Designing a minibinder for UPF0178 protein E1O_11720

The target is UPF0178 protein E1O_11720 from Betaproteobacteria.

Target sequence: MTEAAAALSKDDPCIWVDADACPGVLRDVLFRAAERTRTRLTMVANKALRTPPSQFVRAVQVARGFDVADDAIVAALAPDDLVVTNDIPLAAQAIARGARVLDMRGSWVDDNTIGDRLATRDLLAELRDLGQASGGPAPLSQADRQAFANRLDQFLTAARR

Starting binder: NHTDPIIVQDEGGAWAASFSFYDEEKKESVPLWNFHFAPGFTYKQVLEELMLAFEEDIEEAEEELEELGEEIPELERFLYQLKLAYEALEKEAQ

Modelled complex:
Amino acid sequence: MTEAAAALSKDDPCIWVDADACPGVLRDVLFRAAERTRTRLTMVANKALRTPPSQFVRAVQVARGFDVADDAIVAALAPDDLVVTNDIPLAAQAIARGARVLDMRGSWVDDNTIGDRLATRDLLAELRDLGQASGGPAPLSQADRQAFANRLDQFLTAARR
Amino acid sequence: NHTDPIIVQDEGGAWAASFSFYDEEKKESVPLWNFHFAPGFTYKQVLEELMLAFEEDIEEAEEELEELGEEIPELERFLYQLKLAYEALEKEAQ
């Protein structure tokens, strides 16, 4: 515990993943990238996720409940960290604390884009209330996965400066 | 039977569960999976969540196996069609 913790710098940026909605293919991308760059990565979920043994990557189950996972991430996150999430309230809190936010389709989230995302969420909720919304969002495409991997690599490259 | 899982709680109340396989040829334990739990879980709750996780993964693996099983007859049908075409070419060459 102690020597391994001392080998990992607490000042280096790390990655926090809101894993309750994270597809397995993106979890694989995240695992490989974190291992390749020796970057700490923590997946936070309300159910247990199997993870390979790693000095850098772990998955932590938190109690089920509204905002429990979000609160855990916000409490642990530091400036310049990366948060991977589709959750708009979590994204806003992460940005306010100096972190970067990447959504599951490979788009950066910032103050400029949050309003558009709130409007889209509100519209979809209204359509579901009226019985007009279709099932869930479309599955991730190969292009989505490539966009996600590219932006993740951009973050990791910048963090190493 | 291989090694029993190791489930431990730290001083802060968080849990870690480690699963390993003993490799008889190498005579060593090979780590397979790790799980972590934030403070607040009881030991019974950790066991319940682990069982749920394995049950879900088993169900996913069974669905994948069934999908592959459905693909095999399709591949066999196309292979048969290709064999018929190939045999027709050999008959024309005689």

Every structure and binding outcome here is a computer prediction, not a measurement.

Design 1. Problem: Do the binder swaps N34->Q and F54->Y diminish binding? Solution: No, predicted binding is greatly enhanced. Q34, on the binder's third strand, keeps the backbone hydrogen bonding to target T51, and its longer side chain also reaches target P53. Binder W33 gains packing against target T51 and P52, while Y54, on the first helix, rests on target R50 as F54 did. A closer fit along this target loop may explain the gain. Both swaps enter the working design.

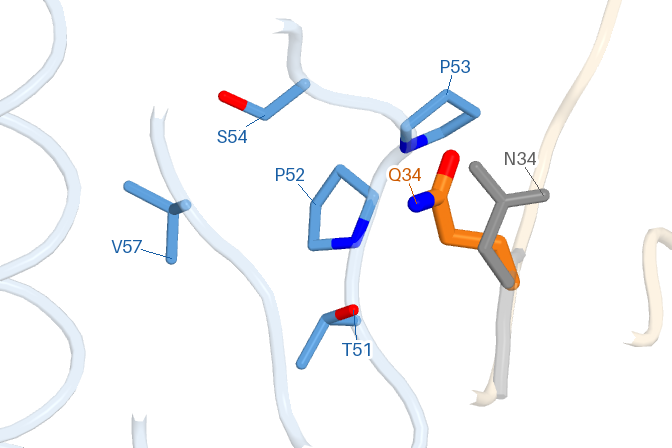
N34->Q near target T51, P52 and P53, with the old side chain gray, the new one orange and target residues blue. These views use one predicted model apiece and draw its polar contacts as dashes; some don't hold up in repeat predictions, and the text doesn't count them.

Design 2. Problem: Do P31->F and Y54->K affect how the binder binds? Solution: They seem to: predicted binding weakens. F31 lies against target P53 as the proline did, but K54 loses contact with target R50, perhaps because both are positive. Binder W33 also leaves target P52, binder A53 leaves target A48, and binder Q34 gives up a hydrogen bond to target T51. Neither swap is kept.

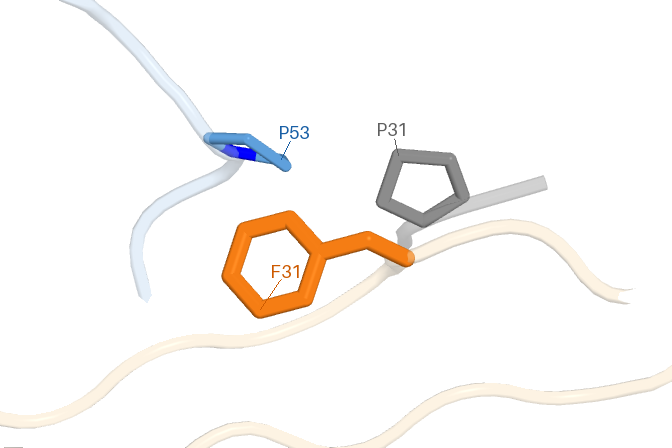
P31->F beside target P53.

Design 3. Problem: With L32->T, H36->W and L82->D, would the binder hold on more firmly? Solution: Yes, more firmly, by prediction. W36 keeps the backbone pairing with target A59 and Q61, and its larger ring covers target A59 as well as R58 and V60. On the second helix, D82 forms a salt bridge with target R50, where leucine made no lasting contact. T32, like L32, only grazes the target. The ring and the charge plausibly outweigh the loss of a hydrogen bond from binder Q34 and of packing by binder Y54. All three swaps join the working design.

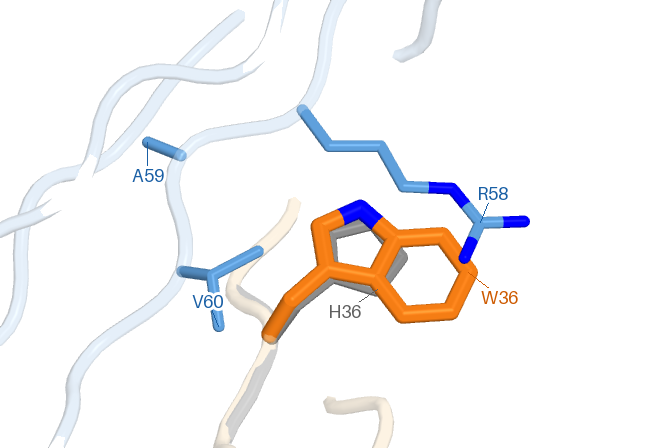
H36->W with target R58, A59 and V60.

Design 4. Problem: Is binding diminished with F41->Y, D57->Q and D82->N? Solution: Yes, it is predicted to fall sharply, and no reliable bound structure emerges. In the working design, binder D57 and D82 both form salt bridges with target R50, which neutral amides cannot do. That may matter, but so may the change to binder F41, which sits on target Q61, V62 and A63. The swaps are dropped.

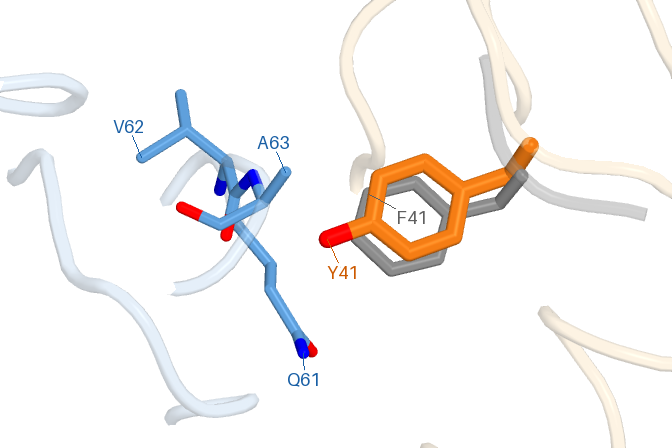
F41->Y near target Q61, V62 and A63.

Design 5. Problem: Do Q34->F and F41->Y change binding? Solution: Apparently so: modelled binding weakens. F34 keeps its backbone bond to target T51 and adds packing on target P53, but binder P31 loses its own contact there. Y41, in a binder loop, trades packing on target A63 for hydrogen bonds to the backbone of target V62 and A63. Binder D57 also stops packing on target R50. The new contacts evidently don't repay the losses, and the working design stands.

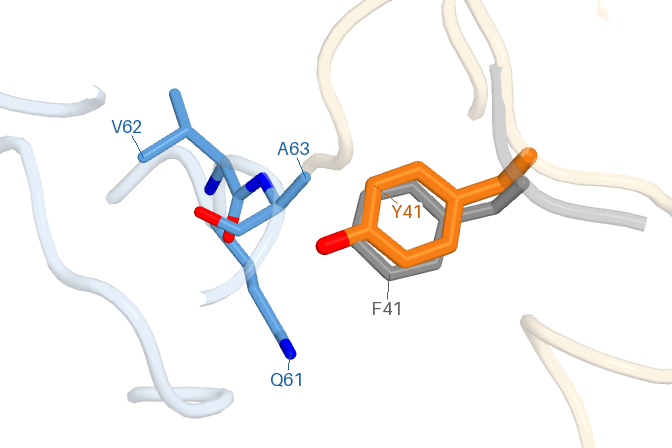
F41->Y alongside target Q61, V62 and A63.

Design 6. Problem: Would T32->A, A38->L and E49->R give a firmer hold? Solution: No, the predicted hold is far weaker, with no trustworthy placement on the target. Binder E49 had hydrogen-bonded to target Q61 and paired with target R64, so arginine brings a like charge to that spot. Leucine also adds bulk where binder A38 meets target Q61 and V62. Either could contribute, and none of the swaps stays.

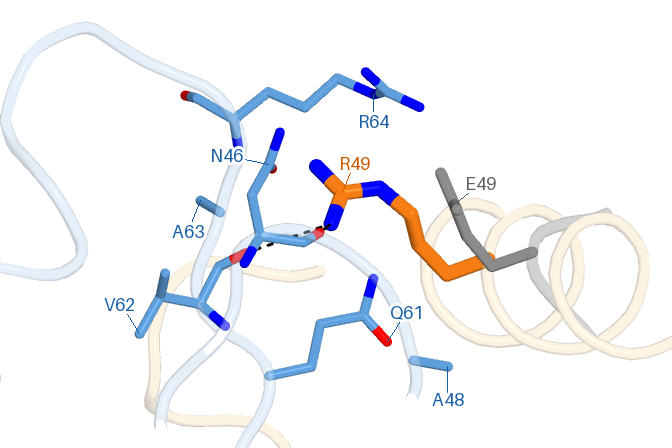
E49->R near target Q61 and R64.

Design 7. Problem: Does binding suffer with Q34->R, A38->G and A53->L? Solution: Yes, heavily in the prediction, which cannot settle on a complex. Glycine removes the methyl group that binder A38 sets against target V62, and leucine may crowd the contact between binder A53 and target A48. These are guesses from the old contacts, and the role of R34 is unclear. All three are discarded.

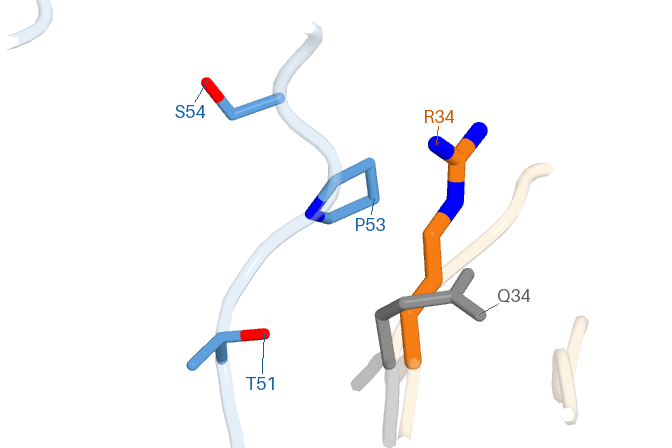
Q34->R near target T51 and P53.

Design 8. Problem: Do Q34->I, A38->G and D57->G make a difference? Solution: They seem to: computed binding weakens greatly. I34 and G38 preserve the backbone bonds to target T51 and Q61, and I34 adds packing on target P53. However, G38 no longer packs on target V62, G57 gives up the salt bridge and packing with target R50, and binder F35 slips off target L49. Backbone pairing alone appears insufficient. The working design is unchanged.

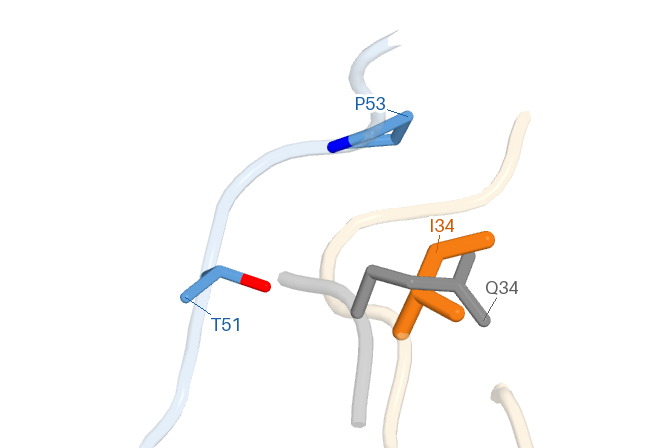
Q34->I with target T51 and P53.

Design 9. Problem: With Q34->E and F41->D, would the binder grip more tightly? Solution: No, it is expected to grip far less tightly. E34 keeps the bond to target T51 and touches target P53, but the small, charged D41 abandons the patch on target Q61, V62 and A63. Binder W36 loses its packing on target R58 and its backbone bond to target A59. New contacts, including a salt bridge from binder D57 to target R27, suggest the binder has shifted. Both swaps are dropped.

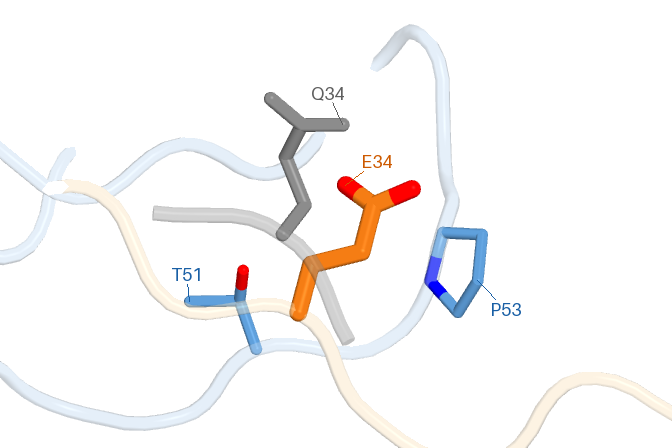
Q34->E next to target T51 and P53.

Design 10. Problem: Is binding diminished with A38->E, E49->R and D57->E? Solution: Yes, predicted binding is diminished. E38 retains the alanine's contacts with target Q61 and V62, and E57 retains the salt bridge to target R50. R49 finds the backbone of target N46, but loses the hydrogen bond to target Q61 and the salt bridge to target R64. That charge reversal is a likely cost, though binder W36 also loses packing on target A59. Nothing carries forward.

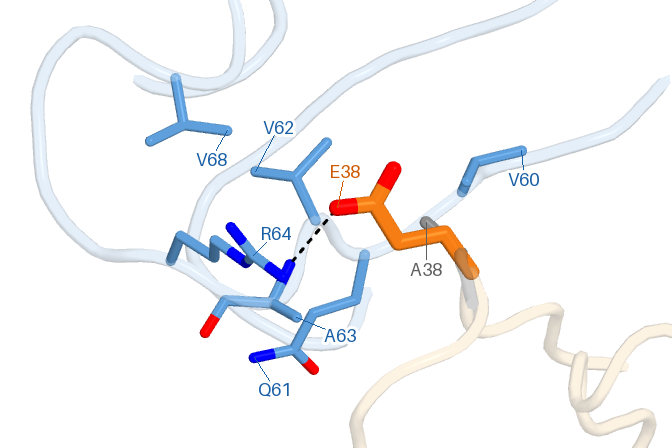
A38->E near target V60, Q61 and V62.

Design 11. Problem: Do F35->Y and D82->V affect binding? Solution: They appear to: modelled binding drops steeply. Y35 covers target A48, L49 and R50 as phenylalanine did, though its hydroxyl may be costly to bury. V82 cannot maintain the salt bridge to target R50. Packing also disappears between binder D57 and target R50, binder W36 and target A59, and binder P31 and target P53. Neither swap is retained.

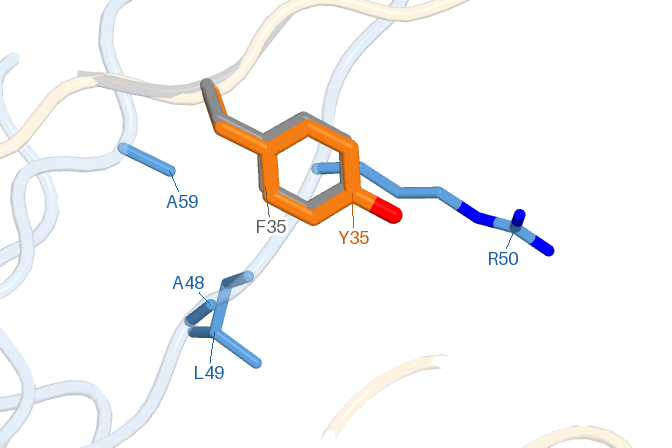
F35->Y against target A48, L49 and R50.

Design 12. Problem: Would F35->K, E49->Y and D82->E make the binder hold more firmly? Solution: No, far less firmly by prediction, and no credible complex forms. Lysine replaces a central binder ring with a positive charge near target R50, while tyrosine removes the charge facing target R64. Both look more disruptive than E82, which stays acidic, but the effects can't be separated. The working design stands.

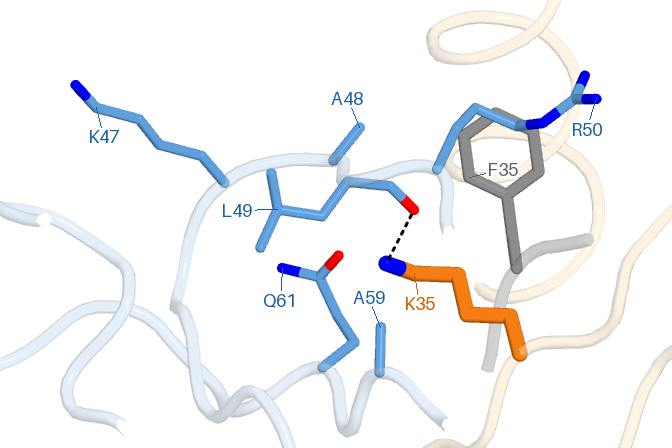
F35->K near target A48, L49 and R50.

Design 13. Problem: Do W33->Y, E56->Y and D57->E diminish binding? Solution: No, predicted binding is about the same. The smaller Y33 ring still lies on target R50 and T51, though it misses P52, and E57 preserves the salt bridge to target R50. Y56 loses the salt bridge to target K47, which suggests that pairing is dispensable. With no gain, the swaps are left behind.

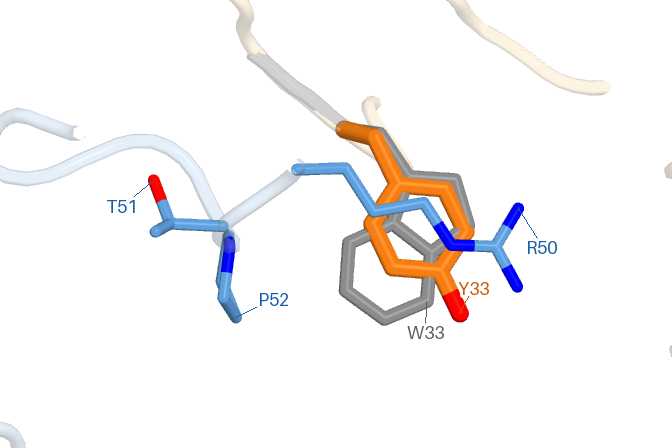
W33->Y with target R50, T51 and P52.

Design 14. Problem: Do P31->S, A38->F and E49->I alter binding? Solution: It seems so: computed binding weakens greatly, leaving no dependable bound arrangement. Phenylalanine may be too bulky where binder A38 meets target V62, and isoleucine cannot reproduce binder E49's polar bonds to target Q61 and R64. Serine also replaces the proline that touched target P53. None is kept.

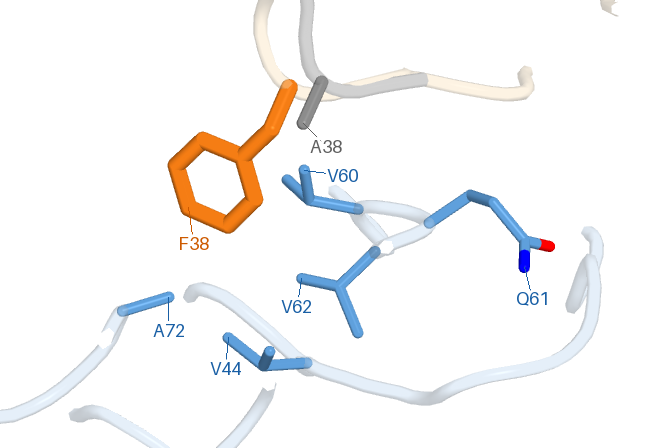
A38->F near target V60, Q61 and V62.

Design 15. Problem: With V30->I, Y54->F and E56->R, would the binder hold on more firmly? Solution: Yes, the predicted hold is firmer. R56 gives up the salt bridge to target K47, but packs against that lysine despite their like charges and hydrogen-bonds to the backbone of target A48. I30, like V30, makes no lasting contact, F54 only brushes target R50 as Y54 did, and binder P31 leaves target P53. R56 is the most visible explanation, though it isn't tested alone. All three swaps are kept.

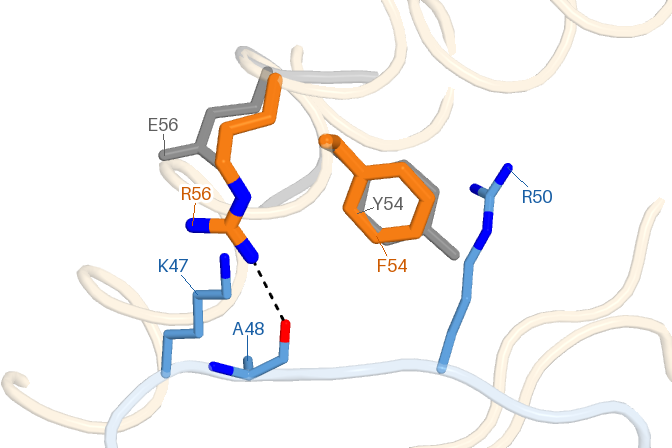
E56->R and Y54->F near target K47, A48 and R50.

Design 15 is the best overall, and is predicted to bind far better than the start. It carries V30->I, L32->T, N34->Q, H36->W, E56->R and L82->D, with position 54 back at phenylalanine.

Final binder: NHTDPIIVQDEGGAWAASFSFYDEEKKESIPTWQFWFAPGFTYKQVLEELMLAFERDIEEAEEELEELGEEIPELERFLYQDKLAYEALEKEAQ

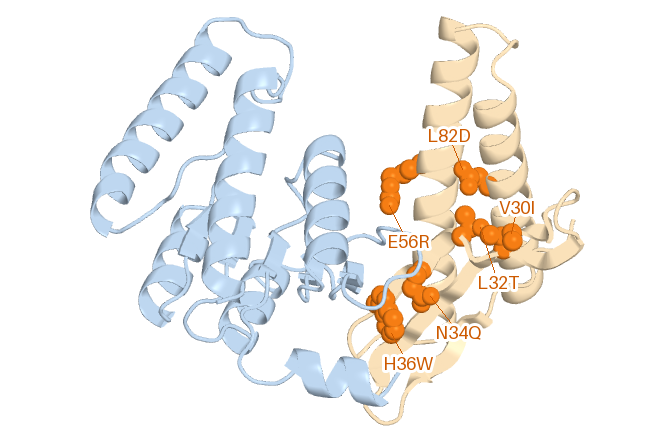
The final complex, with the target pale blue, the binder pale orange and side chains that differ from the start as orange spheres.

What does this target want? The predictions favor a binder strand and adjoining loop whose backbone bonds to target T51, A59 and Q61 through binder positions 34, 36 and 38, with glutamine at 34. Aromatic side chains supply most of the packing: binder W33 on target R50 to P52, F35 on A48 to R50, W36 on R58 to V60, F37 on A48 and Q61, and F41 on Q61 to A63. Small alanines at binder positions 38 and 53 fit against target V62 and A48.

The predictions also favor acids at binder positions 57 and 82 for target R50, and at binder position 49 for target R64. Target K47 appears not to need an acid, and the best design meets it with arginine at binder position 56. They argue against removing the acids facing R50 and R64, or replacing binder F35, A38 or F41. Because every design combines swaps, these preferences are inferred from combinations and are not established for any one residue.